Single substitutions in a nanobody designed against a PadR-family protein

The target is a transcription regulator PadR N-terminal domain-containing protein from Erysipelotrichaceae; the sequence used may represent just one domain. The binding site combines a helical surface, neighbouring strands and a lysine-rich loop at the N-terminus.

Target sequence: MPKKDHSKKNAFFKLELLVLSALRRQDYYGYEISGIIREHTHGMFDIKDGVLYPLLYRLEQSGYISSFTRTVRNRKRVYYHLESKGISYLDQLIVEYQSRISIIDEFIQWSKQGIEADQPK

Starting nanobody (VHH) sequence: EVQLLESGGGEVQPGGSLRLSCAASGFTVGTSTMSWYRQAPGKQREWVSVIFPDGRTFYAESVKGRFTISRDNAKNTLYLQMSSLRAEDTAVYYCAKVEEYDDYYFFYWGQGTLVTVKP

A model of the two together, with the target as the first chain:
């Protein structure tokens, strides 16, 4: 039996939220995407290339992004572009994330209910 | 049952070449995302290359231009042609089948094959 291993996607939000957000800023080649995410999340999210490229492939097959080749200093690089369908998907991901945060905040507020009311003033 | 059997590792001089093979069973290589990884002693397993069902290939910067991933769909076999080998390429090389689910990526690994680049 081959050994199983897996890289868990963030259960709180999908990793493509970060990738599509980066591509909303501009087109990037694949290496740049992981670096942008790592930098702007202060190292909290470091998407390894072995996970990033399959993710980019799926997003392209779904029509959310497209790819094109550009030559930079005699090296061919594959760049990615966020398509209109991908913008719509990203907006949906953002709404889902914001809704989840709001629900958790409500639960936290419920959990604090009564603590301050029980204390004399 | 997914099975992956790597072979072709060995000792080689700097600048030399090797071809690694990965015989697969229980699935079709030609319609799968297939990858090579490597692990040097004391280091984390690192990605080397990937080939997608549509035939596109990508490489880690450290091996780009020196390594070529390929497949033979009739033999259900994945290959890694390595050339211009360097001491830092010394590692156990693993073949991987990559599956994506909504929540995570599954990797099916082979047993690995050792590549040693001698000074």
């Amino acid at each position: 039996m081959p050994k199983k291993d897996h890289s868990k996607k963030n259960a709180f939000f999908k990793l493509e939220l970060l990738v599509l957000s980066a591509l909303r800023r501009q087109d990037y080649y694949g290496y740049e995407i992981s670096g942008i995410i790592r930098e702007h999340t202060h190292g909290m999210f470091d998407i390894k290339d072995g996970v990033l490229y399959p993710l980019l492939y799926r997003l392209e097959q779904s029509g959310y992004i497209s790819s094109f080749t550009r030559t930079v200093r005699n090296r061919k690089r594959v760049y990615y572009h966020l398509e209109s369908k991908g913008i719509s998907y990203l907006d949906q991901l953002i709404v889902e994330y914001q809704s989840r945060i709001s629900i958790i905040d409500e639960f936290i507020q419920w959990s604090k209910q009564g603590i301050e009311a029980d204390q004399p003033k | 049952e997914v099975q992956l059997l790597e072979s072709g590792g060995g000792e080689v001089q700097p600048g030399g070449s090797l071809r690694l093979s990965c015989a697969a069973s229980g699935f079709t290589v030609g319609t799968s995302t297939m990858s090579w990884y490597r692990q040097a002693p004391g280091k984390q397993r690192e990605w080397v290359s990937v080939i997608f069902p549509d035939g596109r290939t990508f490489y880690a910067e450290s091996v780009k231009g020196r390594f070529t991933i390929s497949r033979d769909n009739a033999k259900n076999t994945l290959y890694l042609q390595m050339s211009s080998l360097r001491a830092e390429d010394t590692a156990v090389y693993y073949c991987a089948k990559v599956e994506e689910y909504d929540d995570y990526y599954f990797f099916y690994w082979g047993q690995g094959t050792l590549v040693t680049v001698k000074p």

All structures and binding outcomes described here come from computation, not measurement. Residues are numbered sequentially along each chain rather than by an antibody scheme. In the starting model, the binder's CDR2 lies against target Tyr53, Pro54 and Tyr57 in the helix, while CDR3 runs alongside the N-terminal loop. Each mutant carries one substitution in the binder and is compared with the reference, the best design up to that point, which is initially the starting nanobody.

Y105D replaces a CDR3 tyrosine that rests against target Lys9 and Val51 and shares a main-chain hydrogen bond with target Ser7. The mutant is predicted to bind far worse. It has no reliable bound model, but a short, charged side chain is probably a poor partner for the nonpolar surface around the valine.

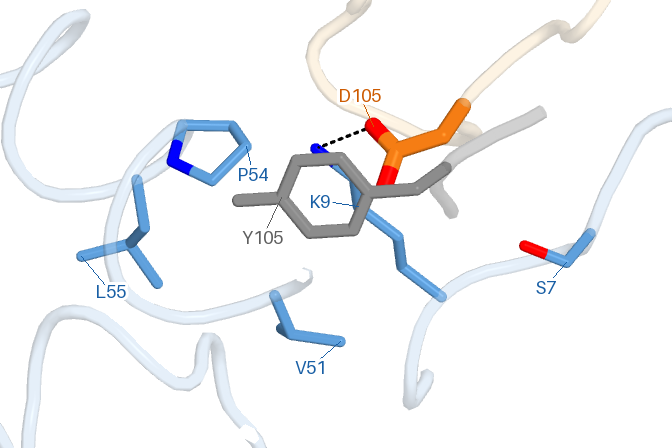
Y105D is shown with target Ser7, Lys9, Val51, Pro54 and Leu55, with the old side chain in gray, the new one in orange and target residues in blue. The close-ups each come from a single predicted structure, whose polar contacts are dashed; a bond that most other predictions lack is treated as absent in the text.

P53F puts phenylalanine in place of the CDR2 proline that touches target Tyr57. Computed binding goes down sharply, and the nanobody cannot be placed with confidence. Proline restricts the backbone, so its removal may change the shape of the loop, and the large ring may also be hard to accommodate.

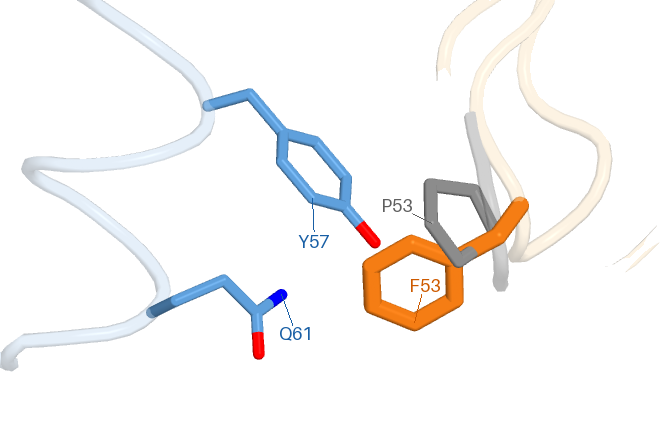
P53F is shown with target Tyr57 and Gln61.

D54N converts the adjacent CDR2 aspartate, which also lies against target Tyr57, to its neutral amide. The modelled interaction gets weaker. Asn54 only grazes target Tyr57 and Gln61, and binder Trp109 loses contact with target Lys3 and Asp5. Since the side chains are similar in size, the carboxylate's charge or hydrogen-bonding pattern probably matters.

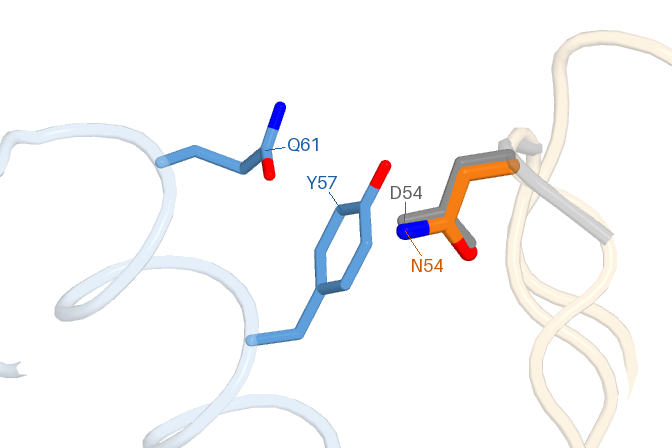
D54N is shown with target Tyr57 and Gln61.

F58G removes the CDR2 ring that contacts target Tyr53 in the helix and Val78 in a strand. This is predicted to destabilize the complex greatly. No dependable pose emerges; glycine presumably leaves this hydrophobic patch uncovered and may loosen the backbone as well.

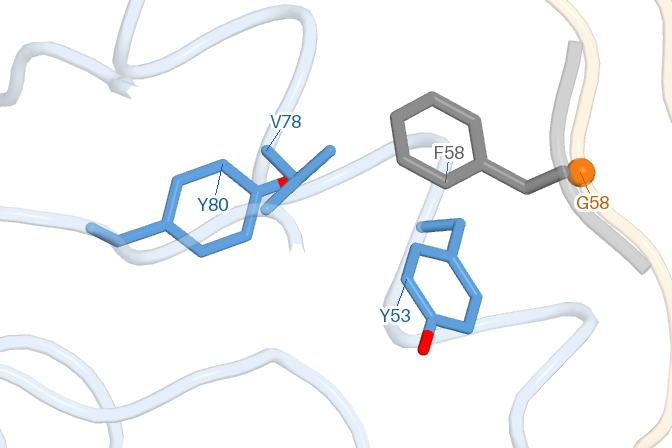
F58G is shown with target Tyr53, Val78 and Tyr80.

F52Y adds a hydroxyl to the CDR2 phenylalanine that sits against target Tyr53, Pro54 and Tyr57. A large reduction in affinity is expected. The new contacts cannot be assigned, but this part of the helix may have little room for a longer side chain with a polar tip.

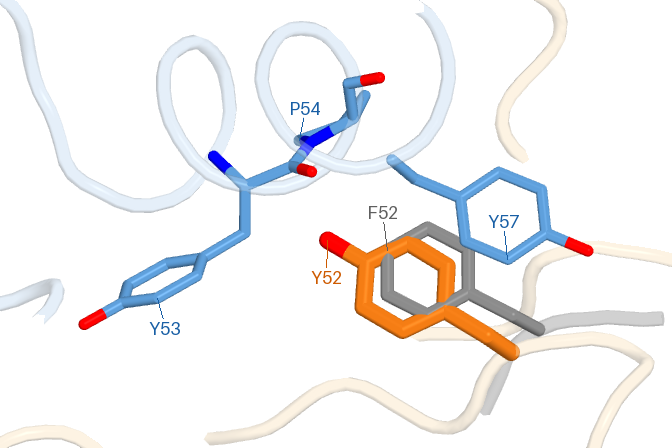
F52Y is shown with target Tyr53, Pro54 and Tyr57.

F58E exchanges the ring lying on target Tyr53 and Val78 for a flexible acid. The mutant is predicted to bind worse. Glu58 still reaches the tyrosine but not the valine. Binder Glu61 gains a hydrogen bond to target Tyr29, while binder Arg56 trades its hydrogen bond to target Ser67 for contact with target Tyr57. Glutamate's methylene groups seem to replace only part of the ring's packing.

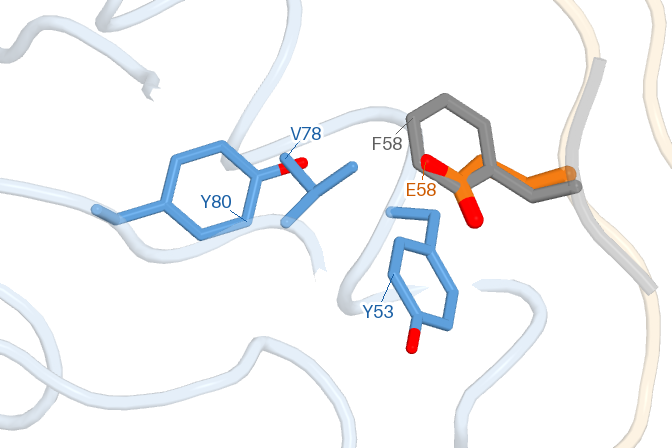
F58E is shown with target Tyr53, Val78 and Tyr80.

D54Q places a longer, neutral side chain where binder Asp54 meets target Tyr57. The modelled interaction gets much weaker, and the bound arrangement is uncertain. Together with D54N, this suggests that losing the carboxylate is costly and that extra length adds to the cost.

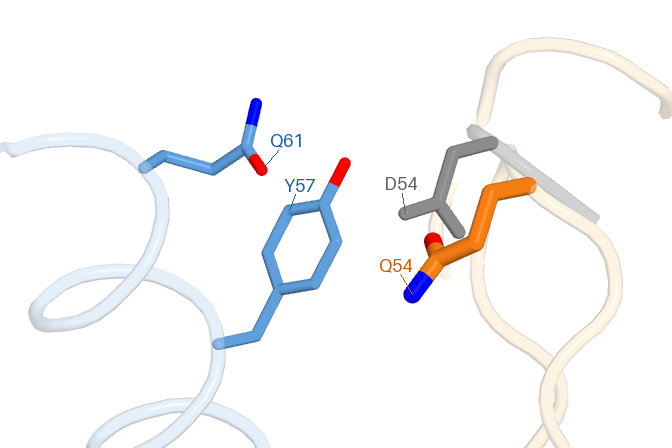
D54Q is shown with target Tyr57 and Gln61.

F58Y adds a hydroxyl to the CDR2 ring that touches target Tyr53 and Val78. Computed binding goes down. Tyr58 keeps those contacts and forms a hydrogen bond to target Tyr80; elsewhere, binder Arg56 gains contact with target Tyr57 and binder Trp109 parts from target Lys3. The new bond may not repay the cost of stripping water from the hydroxyl.

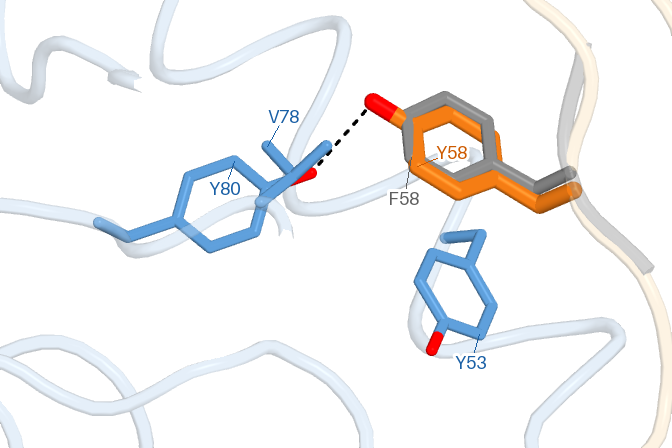
F58Y is shown with target Tyr53, Val78 and Tyr80.

R56E reverses the charge of a CDR2 arginine that forms a salt bridge with target Glu60 and a hydrogen bond to target Ser67. The substitution is expected to reduce affinity severely. There is no trustworthy pose to inspect, but the likely cause is that an attraction to the target's glutamate becomes a repulsion.

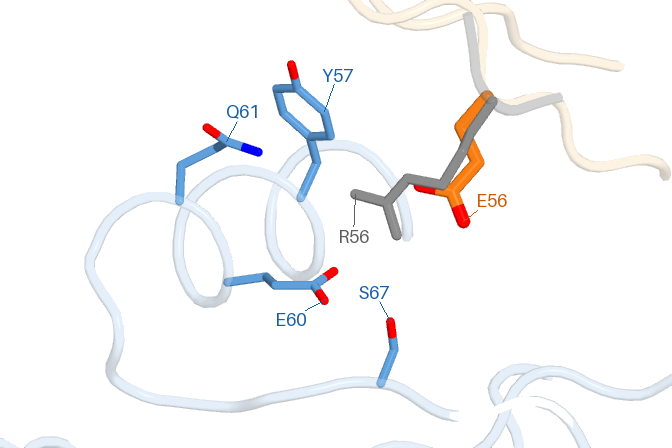
R56E is shown with target Tyr57, Glu60, Gln61 and Ser67.

P53V replaces the proline beside target Tyr57 with a hydrophobic residue of similar size. The mutant is predicted to bind much worse and yields no reliable placement. Because valine and phenylalanine both fare badly, the loss of proline's backbone constraint is a more plausible explanation than bulk alone.

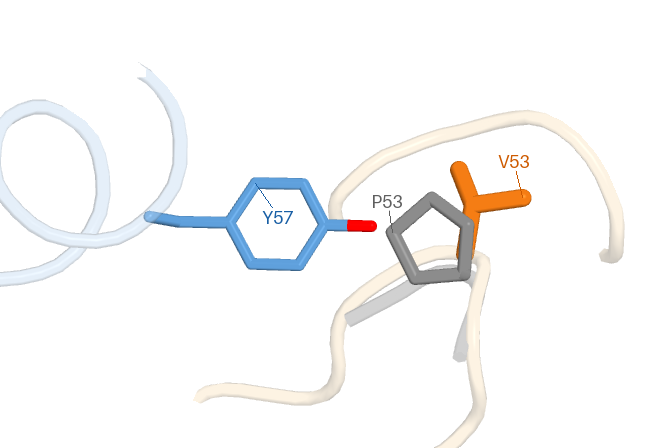
P53V is shown with target Tyr57.

F52L substitutes a smaller, aliphatic side chain for the ring that contacts target Tyr53, Pro54 and Tyr57. The modelled interaction gets stronger, and this mutant replaces the starting nanobody as the reference. Leu52 touches only target Tyr57, while binder Thr33 in CDR1 now meets target Pro54 and binder Tyr104 loses contact with target Lys8. Given the result for tyrosine, a compact nonpolar residue may let the surrounding loops settle better against the helix.

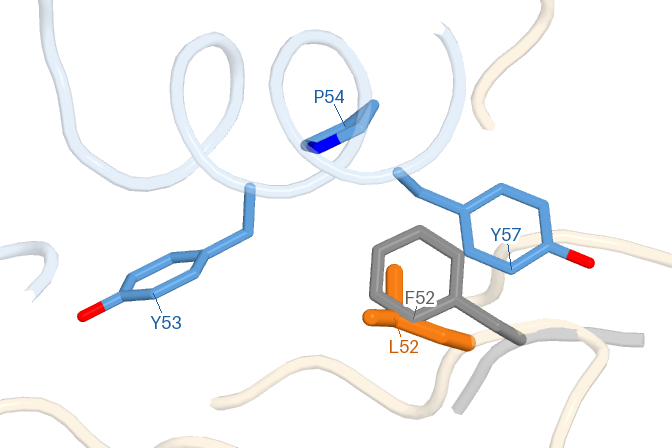
F52L is shown with target Tyr53, Pro54 and Tyr57.

Y108S shortens a CDR3 tyrosine that touches target Lys4 in the starting model but has no consistent partner in the F52L reference. Computed binding is essentially unchanged, and the substitution is not kept. Ser108 merely brushes target Lys3, which suggests that this side chain contributes little.

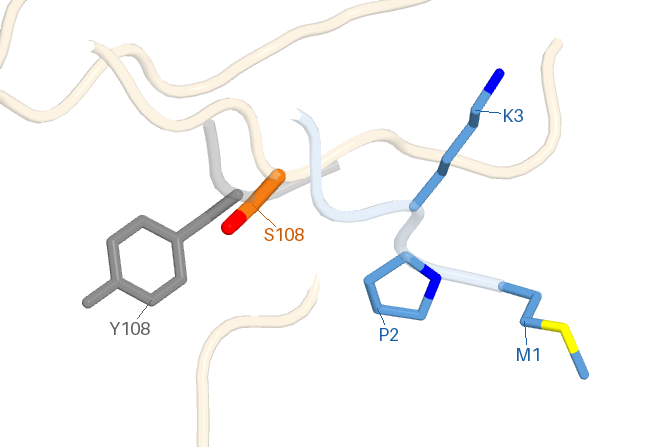
Y108S is shown with target Met1, Pro2 and Lys3.

Y105F removes the hydroxyl from a CDR3 ring that, in the reference, lies on target Val51, Pro54 and Leu55. The change is expected to enhance affinity, making F52L/Y105F the reference. Phe105 retains these contacts and also rests against target Ser7, with which its backbone forms hydrogen bonds. A fully nonpolar ring probably suits this hydrophobic patch, consistent with the heavy penalty for aspartate.

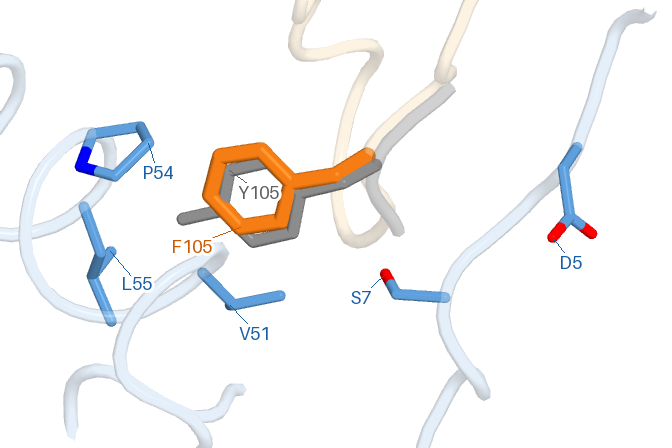
Y105F is shown with target Asp5, Ser7, Val51, Pro54 and Leu55.

F58Y is now made in the F52L/Y105F reference, where binder Phe58 still contacts target Tyr53 and Val78. It is again predicted to destabilize the complex. Tyr58 hydrogen-bonds to target Tyr80 but loses the valine, and binder Lys64 comes near the similarly charged target Arg75. In both backgrounds, purely nonpolar packing appears to serve better than an added polar bond.

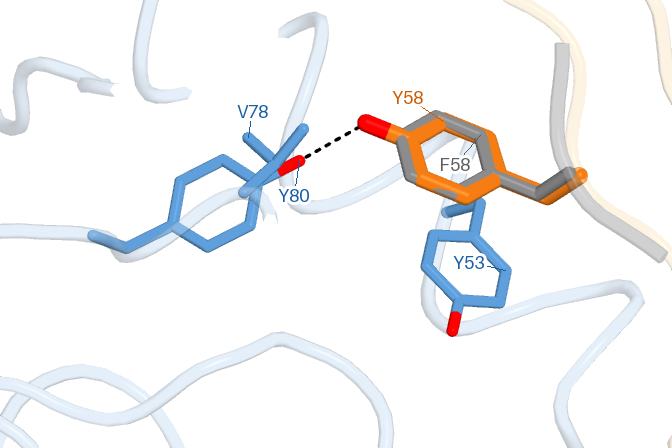
F58Y is shown with target Tyr53, Val78 and Tyr80.

F106E introduces an acid in place of the CDR3 ring that lies along target Lys4 and His6. Predicted affinity stays about the same, so the reference keeps phenylalanine. Glu106 maintains the packing and adds a salt bridge to the lysine and a hydrogen bond to the histidine. Binder Arg45 and Tyr94 gain contact with target Met1, as does binder Glu100 with target Lys9. However, binder Val98 and Phe105 leave target Pro54, and Phe105 loses a hydrogen bond to target Ser7, so gains and losses may cancel.

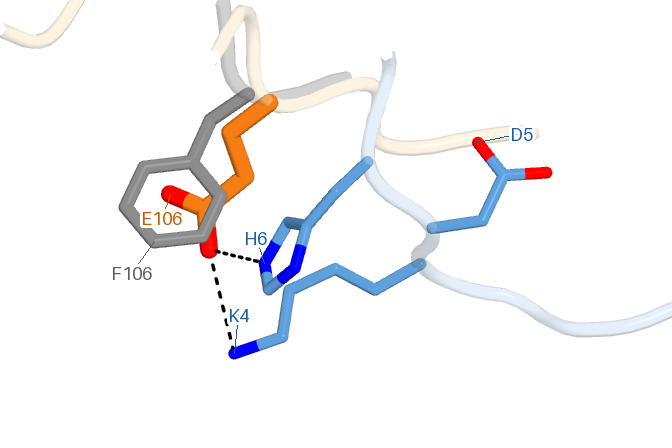
F106E is shown with target Lys4, Asp5 and His6.

F107L replaces a CDR3 phenylalanine that contacts target Asp5 and Val51 and pairs with the aspartate's backbone. The mutant is predicted to bind worse and is set aside. Leu107 preserves the interactions with target Asp5 but no longer reaches Val51, and binder Thr33 loses contact with target Pro54. The larger ring probably helps to span the target's loop and helix.

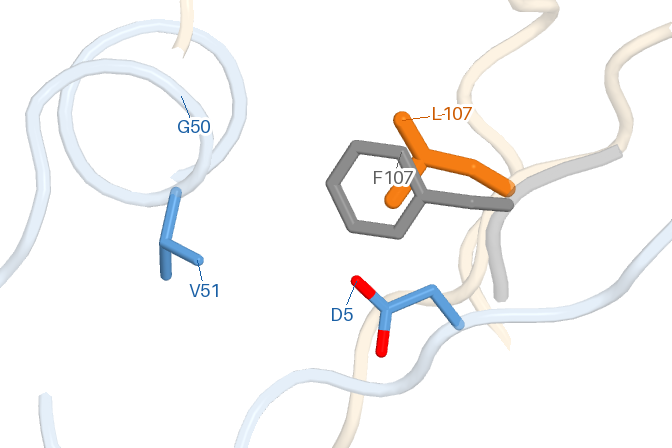
F107L is shown with target Asp5, Gly50 and Val51.

Y104E places an acid at the CDR3 position where tyrosine touches target His6 and Lys9. Computed binding goes up, and the substitution is retained. Glu104 lies against the lysine alone, without a salt bridge, so its direct contacts do not explain the gain. Added negative charge may complement the lysine-rich loop as a whole.

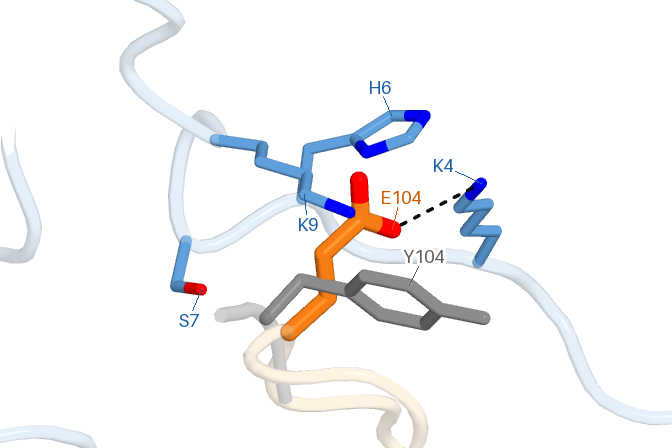
Y104E is shown with target Lys4, His6, Ser7 and Lys9.

The best design overall is F52L/Y104E/Y105F. It is predicted to bind far better than the starting nanobody, although confidence in its modelled interface is moderate.

Final sequence: EVQLLESGGGEVQPGGSLRLSCAASGFTVGTSTMSWYRQAPGKQREWVSVILPDGRTFYAESVKGRFTISRDNAKNTLYLQMSSLRAEDTAVYYCAKVEEYDDEFFFYWGQGTLVTVKP

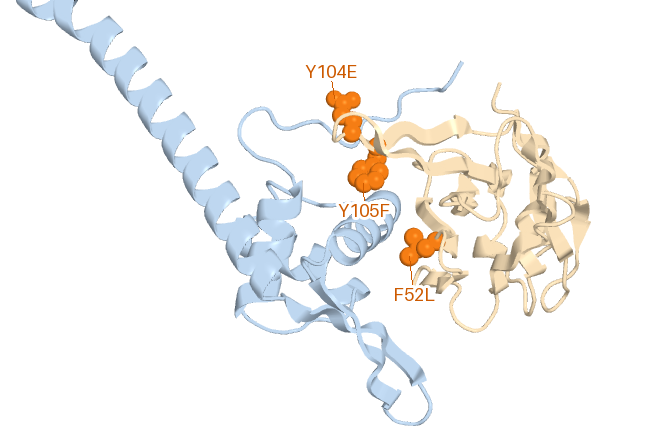
The final complex is shown with the target in pale blue, the binder in pale orange and the side chains changed by F52L/Y104E/Y105F as orange spheres.

Against this target, the predictions favor a binder that covers the helix with well-fitted nonpolar side chains: a compact leucine at binder position 52 and phenylalanines at 58, 105 and 107. They also favor preserving Pro53 and Asp54 in CDR2 against target Tyr57, and binder Arg56 as the partner of target Glu60 and Ser67. Toward the basic N-terminal loop they favor an acidic stretch of CDR3, with Glu104 joining Asp102 and Asp103, which form salt bridges with target Lys9 and Lys14, respectively, in the final model. Binder positions 106 and 108 tolerate the polar replacements tried, without benefit. The changes to avoid, according to the models, are hydroxyls on the rings at binder positions 52, 58 and 105, acids at 56, 58 or 105, smaller side chains at 58 or 107, amides at 54 and loss of the proline at 53.